Q: The target is a bacterial plasmid stabilization system protein, with this sequence: MPHLKLVWTPSALLGVQRAYRFLAAKDRAAAQAAVGTIRKYAALLEKFPNAGRPADDLDPEHRELLIPFGASGYVLIYEVHAEIILVLAVRHQKEAGY

The starting binder is this antibody Fv: VH: EVQLVESGGGLVQPGGSLRLSCAASGFTLSHFNTHWVRQAPGKGLEWVASIWAYDGSTSYADSVKGRFTISADTSKNTAYLQMNSLRAEDTAVYYCARAITTLIDGDPLTAAYYFDYWGQGTLVTVSS VL: DIQMTQSPSSLSASVGDRVTITCRASQSIYSSLAWYQQKPGKAPKLLIYSASTLQSGVPSRFSGSRSGTDFTLTISSLQPEDFATYYCQQSYSSPFTFGQGTKVEIK

In silico complex, binder last:
Amino acid sequence: MPHLKLVWTPSALLGVQRAYRFLAAKDRAAAQAAVGTIRKYAALLEKFPNAGRPADDLDPEHRELLIPFGASGYVLIYEVHAEIILVLAVRHQKEAGY
Amino acid sequence: EVQLVESGGGLVQPGGSLRLSCAASGFTLSHFNTHWVRQAPGKGLEWVASIWAYDGSTSYADSVKGRFTISADTSKNTAYLQMNSLRAEDTAVYYCARAITTLIDGDPLTAAYYFDYWGQGTLVTVSS
Amino acid sequence: DIQMTQSPSSLSASVGDRVTITCRASQSIYSSLAWYQQKPGKAPKLLIYSASTLQSGVPSRFSGSRSGTDFTLTISSLQPEDFATYYCQQSYSSPFTFGQGTKVEIK
Repeated sequence: MPHLKLVWTPSALLGVQRAYRFLAAKDRAAAQAAVGTIRKYAALLEKFPNAGRPADDLDPEHRELLIPFGASGYVLIYEVHAEIILVLAVRHQKEAGY
Repeated sequence: EVQLVESGGGLVQPGGSLRLSCAASGFTLSHFNTHWVRQAPGKGLEWVASIWAYDGSTSYADSVKGRFTISADTSKNTAYLQMNSLRAEDTAVYYCARAITTLIDGDPLTAAYYFDYWGQGTLVTVSS
Repeated sequence: DIQMTQSPSSLSASVGDRVTITCRASQSIYSSLAWYQQKPGKAPKLLIYSASTLQSGVPSRFSGSRSGTDFTLTISSLQPEDFATYYCQQSYSSPFTFGQGTKVEIK
């Protein structure tokens, strides 16, 4: 069975970097764990592209995956294409109003 | 179908200018980084420049800084390479390429770029 | 700048042979390395990214591996269509430098 490849947009990468920098100012190990958790959950989309849900925005192609971490977590916005999972954004859940 | 088509190459005298175009189809330009890579006749590949059309951020090889400008027009889904003050050593086939971006295990602040689709190339010849 | 030292510069092999091409990075690039194939008159084609991940549509006889700053492209059983020039590229830090290339000729 073909395995979709996970592709990160530049906008999504900035979101991961922001998540890392926010935590790394206080706790580098927590920052590394957060990025590791984001990568782990995102990787599920390669086999389970519909593991997320339709995103609560105006674009019908957008899906979101909730990523628990600590007391809150992250939201990963993505699209499913024929050969790839295109990750459009990564946001902290409190920032995104979850 | 993902496609990139370069145009604008040709013969130009030293000191002259050319503008290359890279028309993208089958994907949204601002979701990817776009790169220019050149290959002098009989030689290897040399990275030239990159742009993220979403925010306009750019990067250049030292050999072209100050002379070349990469840009993008997201409304036309097209990237450009403006080449000024051309020299004989700029003679090459110029490819545009789409880069897929991945996270780097072990360095969370740095992304890696891999060129999964390339145009057919356009020849630039700088000669008297 | 990160230098990529690729070897050999050329090789000849028979159909069915196992072929290896190596690249060494002048500093750590983690696994941020790609392998490209280029046939005469054509644009390069991505074979391997992230050192060892096979690009879609690329035959499984191609594989990549990493040991520290040393990277290897292996063709397990050379086919007539594998006659081409192969390039490594580091994709960790701008400028994204290429190795000088390896021309593979079929005997």

A: All structures here, and every gain or loss in binding, are computed predictions that no measurement has confirmed.

Q: Numbering the heavy chain (HC) and light chain (LC) each sequentially, what does HC p.Leu109Lys do in CDR-H3?

A: It is predicted to be harmful, so the starting design remains the running best. HC Leu109 rests against the target's Gln17, Tyr20 and Arg21, and makes a backbone hydrogen bond to Gln17. With lysine, the complex cannot be modelled reliably, so the new contacts are unknown. A positive charge may be a poor substitute for a nonpolar side chain beside an arginine.

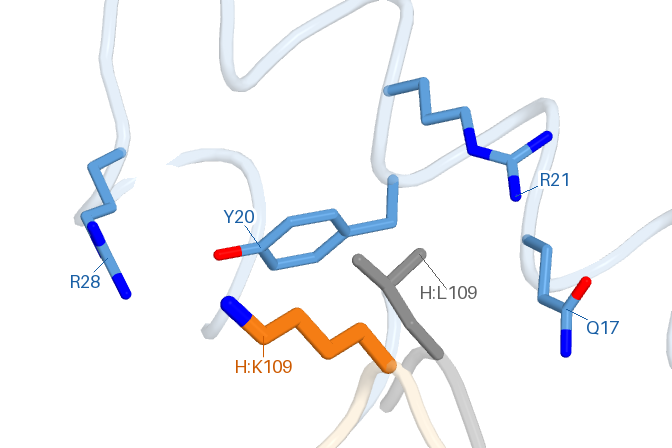
HC p.Leu109Lys near the target's Gln17, Tyr20, Arg21 and Arg28, with the old side chain gray, the new one orange and target residues blue. Here and below, any dashes link polar atoms that lie close in one sampled model; some don't hold up in repeat predictions, and the text doesn't count them.

Q: What about HC p.Trp52Asn, in CDR-H2?

A: The predicted effect is positive, and this variant becomes the running best. The tryptophan covers Pro10 and Leu14 on a target helix, whereas asparagine reaches only Pro10. However, nearby HC Tyr54 now also settles against Pro10, suggesting that the smaller residue makes room for its neighbour. The gain comes despite the loss of a salt bridge between HC Asp105 and the target's Arg39.

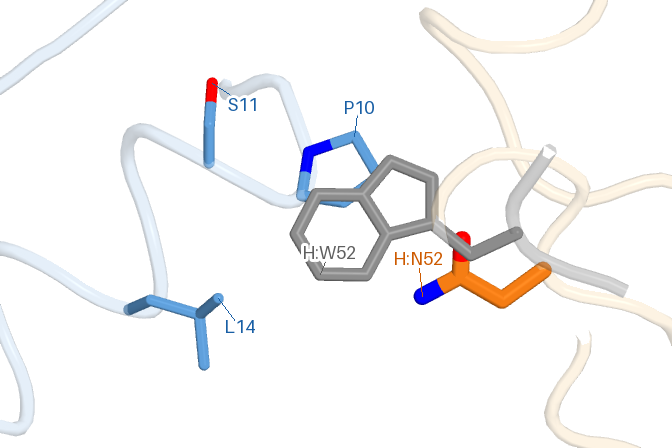
HC p.Trp52Asn with the target's Pro10, Ser11 and Leu14.

Q: How does a variant with two CDR-H3 edits, HC p.Thr102Leu and HC p.Ile104Tyr, fare?

A: The pair is predicted to be helpful, and both edits enter the running best. HC Thr102 only grazes Leu6 and Trp8 on a target strand. Leucine also touches lightly, but along the whole stretch from Lys5 to Trp8. At HC 104, faint contact with the target's Arg39 becomes a backbone hydrogen bond. Elsewhere, HC Leu103 gains the target's Leu13, while HC Leu109 loses its hydrogen bond to Gln17 and its packing against Tyr20 and Arg21. This variant alone cannot show which edit is responsible.

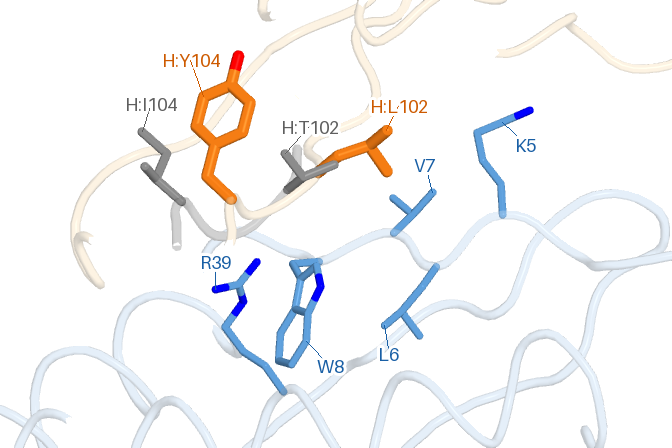
HC p.Thr102Leu and p.Ile104Tyr with the target's Lys5, Leu6, Val7, Trp8 and Arg39.

Q: And HC p.Thr101Phe, in the same loop?

A: This edit is predicted to be harmful and is not kept. HC Thr101 makes a backbone-to-backbone hydrogen bond with the target's Trp8. Phenylalanine preserves it and adds packing against Trp8 and Leu13. Its neighbours shift, though. Some gain contacts, but HC Phe32, Tyr54 and Leu103 lose the target's Ile84, Pro10 and Leu13, respectively. The ring may win its place at the expense of the overall fit.

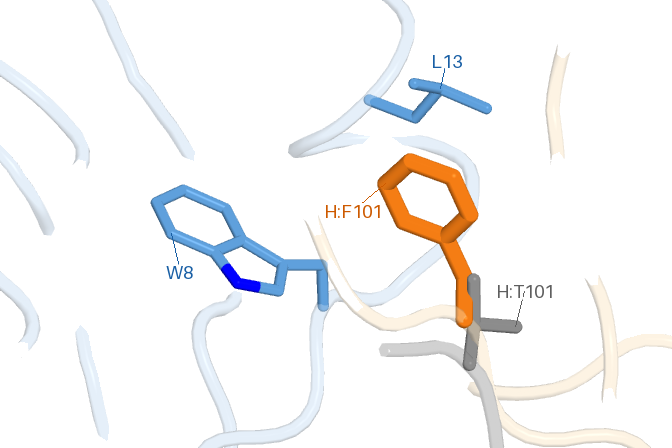
HC p.Thr101Phe with the target's Trp8 and Leu13.

Q: What happens with HC p.Thr101Glu?

A: The predicted effect is strongly negative, and threonine stays. No trustworthy binding arrangement emerges, so the fate of the hydrogen bond to the target's Trp8 is unclear. Glutamate would probably bring a charge into largely nonpolar surroundings. Together with the phenylalanine result, this suggests that the position suits a small, uncharged residue.

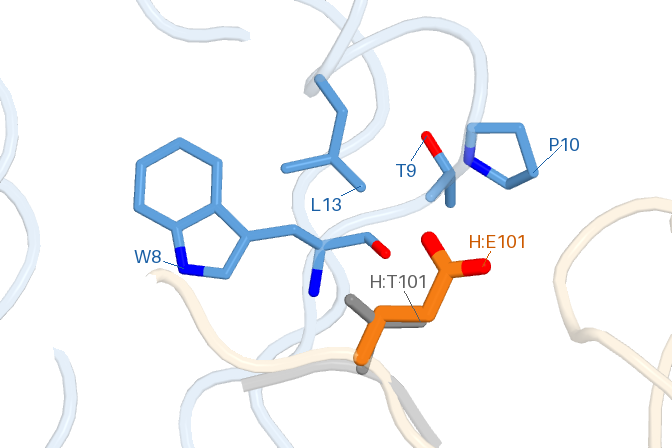
HC p.Thr101Glu with the target's Trp8, Thr9, Pro10 and Leu13.

Q: Back in CDR-H2, what comes of HC p.Tyr54Ser?

A: It is predicted to be harmful, leaving the running best unchanged. The tyrosine lies across Pro10, Ser11 and Leu14 of the target helix, while serine merely brushes Pro10. HC Leu109 regains the target's Tyr20, but that apparently does not make up for the surface a broad ring covers here.

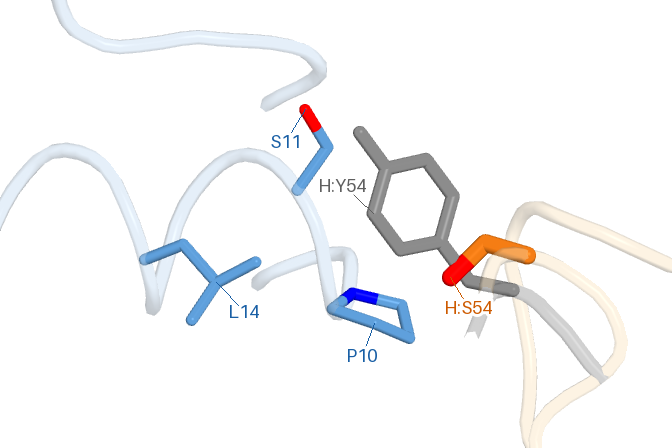
HC p.Tyr54Ser with the target's Pro10, Ser11 and Leu14.

Q: What does HC p.Leu102Gly do?

A: It is predicted to be very harmful, so leucine is retained. Leucine skims the target strand from Lys5 to Trp8, and the glycine variant gives no dependable model of the complex. Such light contacts hardly explain so large an effect. Glycine also frees the backbone, which could loosen CDR-H3 right beside the hydrogen bond from HC Thr101 to the target's Trp8.

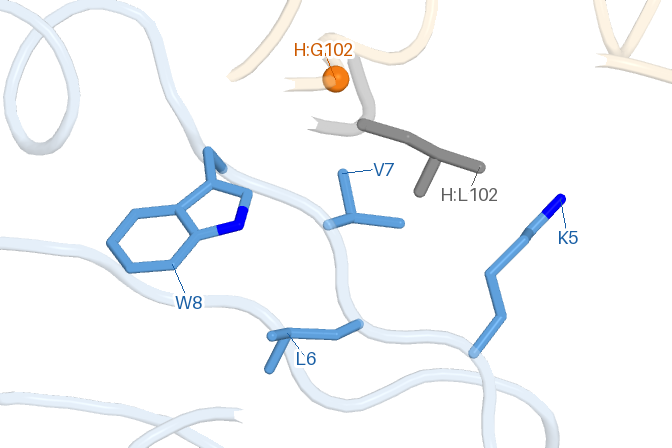
HC p.Leu102Gly with the target's Lys5, Leu6, Val7 and Trp8.

Q: On the other chain, how does LC p.Thr53Tyr in CDR-L2 turn out?

A: The predicted effect is positive, and the edit joins the running best. Neither threonine nor tyrosine makes lasting contact with the target, so the contacts do not explain the gain. An indirect influence on nearby binder residues is possible, but that is conjecture.

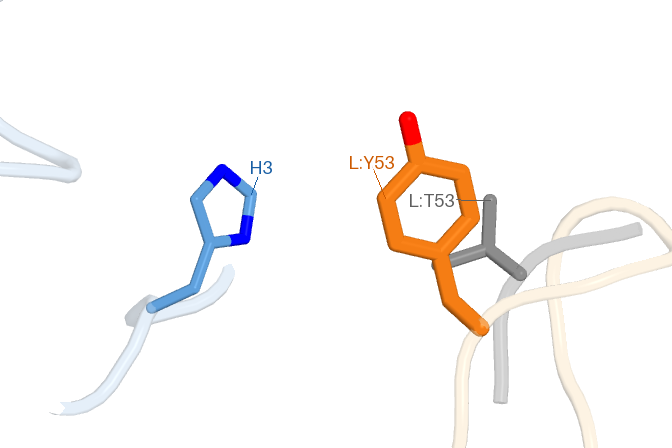
LC p.Thr53Tyr with the target's His3.

Q: With LC Tyr53 in place, what does HC p.Thr101Phe do?

A: Here it is predicted to be strongly harmful, and it is again dropped. As before, phenylalanine keeps the threonine's backbone bond to the target's Trp8 and presses against Trp8 and Leu13. Other CDR-H3 residues pick up the target's Lys5 and Val16, but HC Phe32 loses Ile84, HC Tyr54 loses Pro10 and HC Ile100 loses Lys5. In both backgrounds, the added bulk seems to disturb the surrounding fit.

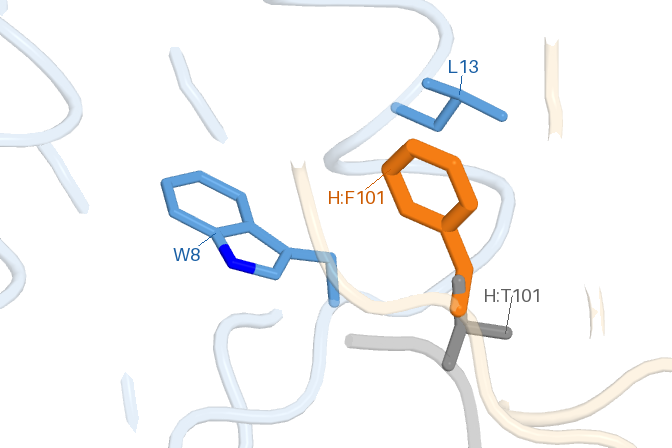
HC p.Thr101Phe with the target's Trp8 and Leu13.

Q: What about the adjacent edit, HC p.Ile100Phe?

A: A large negative effect is predicted, so isoleucine stays. Both residues sit against Lys5 and Val7 on the target strand, so the ring finds no new partner. Other CDR-H3 residues gain the target's Leu13, Val16 and Tyr20, while HC Phe32 in CDR-H1 loses Ile84, as it does with phenylalanine at HC 101. A compact, branched side chain may let the two loops seat together better.

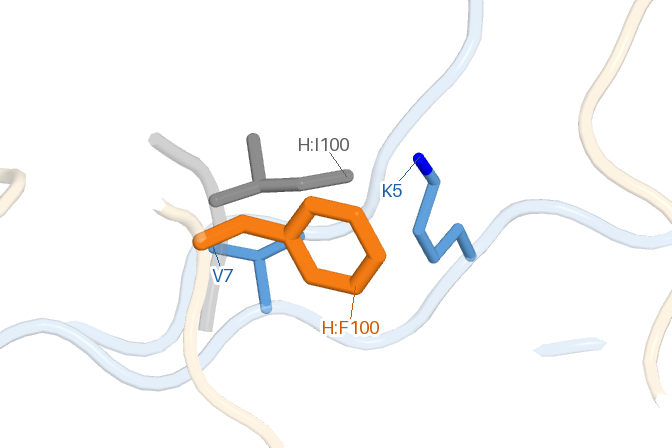
HC p.Ile100Phe with the target's Lys5 and Val7.

Q: How does HC p.Leu102Thr, which restores the starting residue, compare?

A: The reversal is predicted to be harmful and is not carried forward. In the running best, HC Leu102 leans on the target's Val7, whereas threonine only brushes Leu6 and Trp8. HC Pro108 gains the target's Tyr20, without rescuing the variant. This isolates one half of the earlier pair and supports a contribution from leucine, probably because its longer nonpolar side chain reaches the strand better than threonine or glycine can.

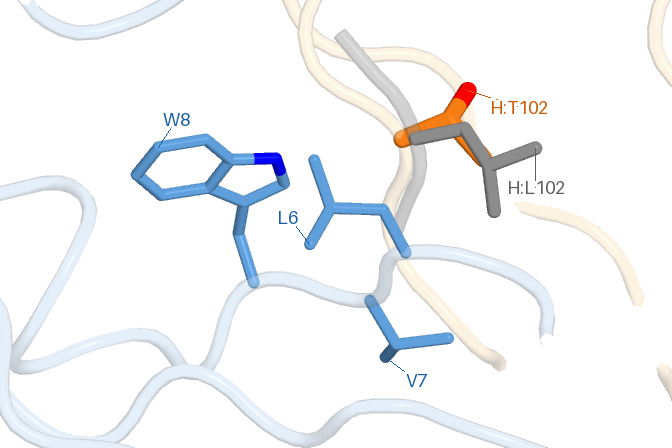
HC p.Leu102Thr with the target's Leu6, Val7 and Trp8.

Q: What is the effect of LC p.Tyr49Pro, in the framework?

A: It is predicted to be very harmful, and the running best stands. The tyrosine lies against the target's Lys5, which proline scarcely reaches. HC Ile100 loses Lys5 too, although HC Leu109 gains the target's Tyr20. An aromatic ring is a good surface for lysine's long side chain, and proline may also distort the framework leading into CDR-L2.

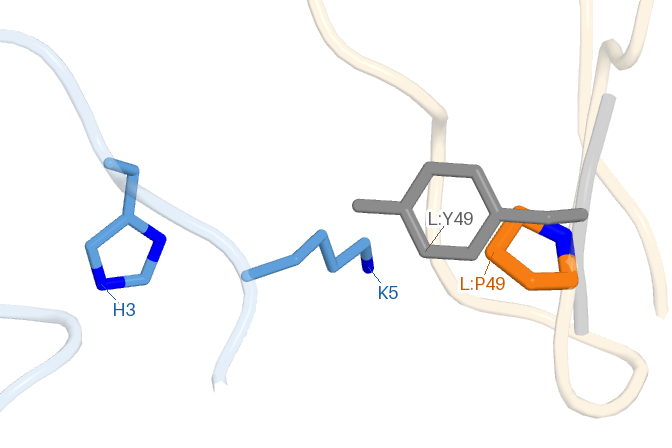
LC p.Tyr49Pro with the target's His3 and Lys5.

Q: And HC p.Leu103Asp, in CDR-H3?

A: The predicted effect is heavily negative, so leucine remains. It nestles against the target's Trp8, Leu13 and Arg39, bridging strand and helices. Aspartate trades that packing for a salt bridge to Arg39. Nearby loop residues gain some contacts, and HC Phe32 again loses the target's Ile84. The ion pair seemingly cannot repay the lost hydrophobic contact and the cost of drawing a charge out of water.

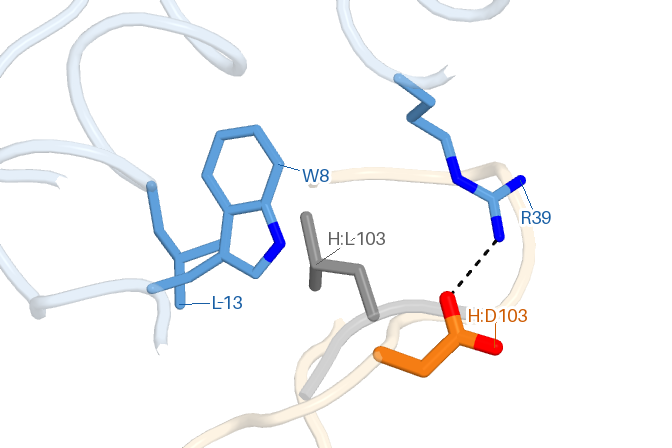
HC p.Leu103Asp with the target's Trp8, Leu13 and Arg39.

Q: What happens when HC p.Ile100Phe and HC p.Leu109Lys come together?

A: The combination is predicted to be severely harmful, and neither edit is kept. Phenylalanine meets the target's Lys5 and Val7, as isoleucine does. At HC 109, leucine and lysine alike only graze the target's Gln17. HC Phe32 swaps the target's Ile84 for Val7, and CDR-H3 gains contacts with Leu13 and Val16. The pattern resembles that of HC p.Ile100Phe alone, which could account for the loss, so lysine's share is unclear.

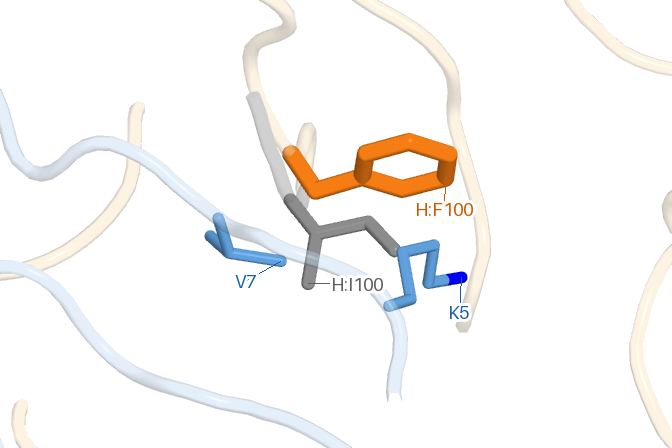
HC p.Ile100Phe with the target's Lys5 and Val7.

Q: What about HC p.Tyr104Ile, which restores the starting residue there?

A: It is predicted to be helpful, and the variant becomes the running best. Tyrosine and isoleucine both make the backbone hydrogen bond to the target's Arg39, so that bond does not need the ring, and the contacts leave the gain unexplained. The result suggests that the earlier pair owes its benefit to HC Leu102.

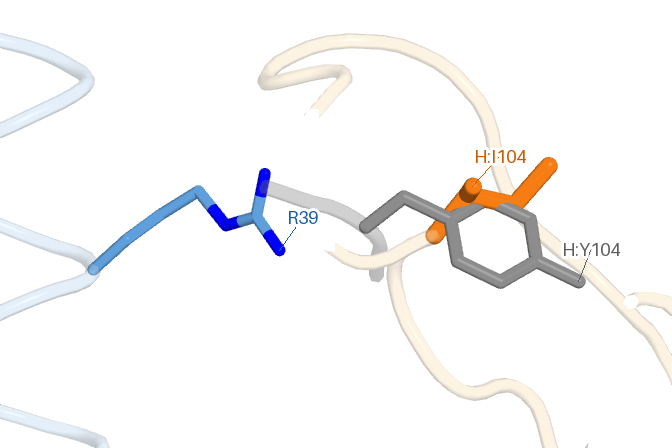
HC p.Tyr104Ile with the target's Arg39.

Q: Which design is best overall?

A: That last variant, which differs from the start by HC p.Trp52Asn, HC p.Thr102Leu and LC p.Thr53Tyr. It is predicted to bind far better than the starting design, and its interface is modelled with confidence. Its sequence is: VH: EVQLVESGGGLVQPGGSLRLSCAASGFTLSHFNTHWVRQAPGKGLEWVASINAYDGSTSYADSVKGRFTISADTSKNTAYLQMNSLRAEDTAVYYCARAITLLIDGDPLTAAYYFDYWGQGTLVTVSS VL: DIQMTQSPSSLSASVGDRVTITCRASQSIYSSLAWYQQKPGKAPKLLIYSASYLQSGVPSRFSGSRSGTDFTLTISSLQPEDFATYYCQQSYSSPFTFGQGTKVEIK

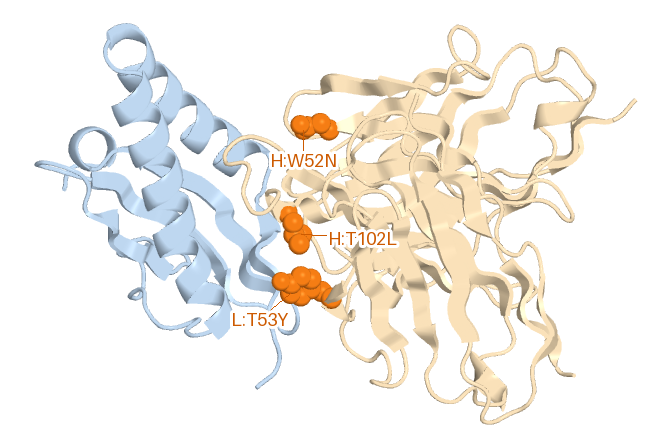
The whole final complex, with the target pale blue, the binder pale orange and the side chains that differ from the start as orange spheres.

Q: What does this target want from a binder?

A: The predictions favor a close, mostly nonpolar CDR-H3 fit along the target strand from Lys5 to Trp8. That means a compact, branched HC Ile100, a small, uncharged HC Thr101 whose backbone bonds to Trp8, and leucine at HC 102. Hydrophobic HC Leu103 links the target's Trp8, Leu13 and Arg39. HC Ile104 and Asp107 hold Arg39 through backbone hydrogen bonds, while HC Pro108 and Leu109 cover Val35 and Tyr20.

Around this core, they favor a modestly sized HC Asn52 beside aromatic HC Tyr54 at the target's Pro10 helix, and aromatic LC Tyr49 against Lys5. LC Tyr53 is preferred for unclear reasons. Further contacts, never edited, run from HC His31 and Phe32 to the target's Thr9, Ile84, Leu86 and Leu88, from LC Gln55 to Lys5, and from LC Ser56 to Glu83.

The predictions argue against phenylalanine at HC 100 or 101, the charged residues tried at HC 101, 103 and 109, shrinking HC 54 or 102, and proline at LC 49. An extra contact or salt bridge is not expected to help when it costs the packing already in place.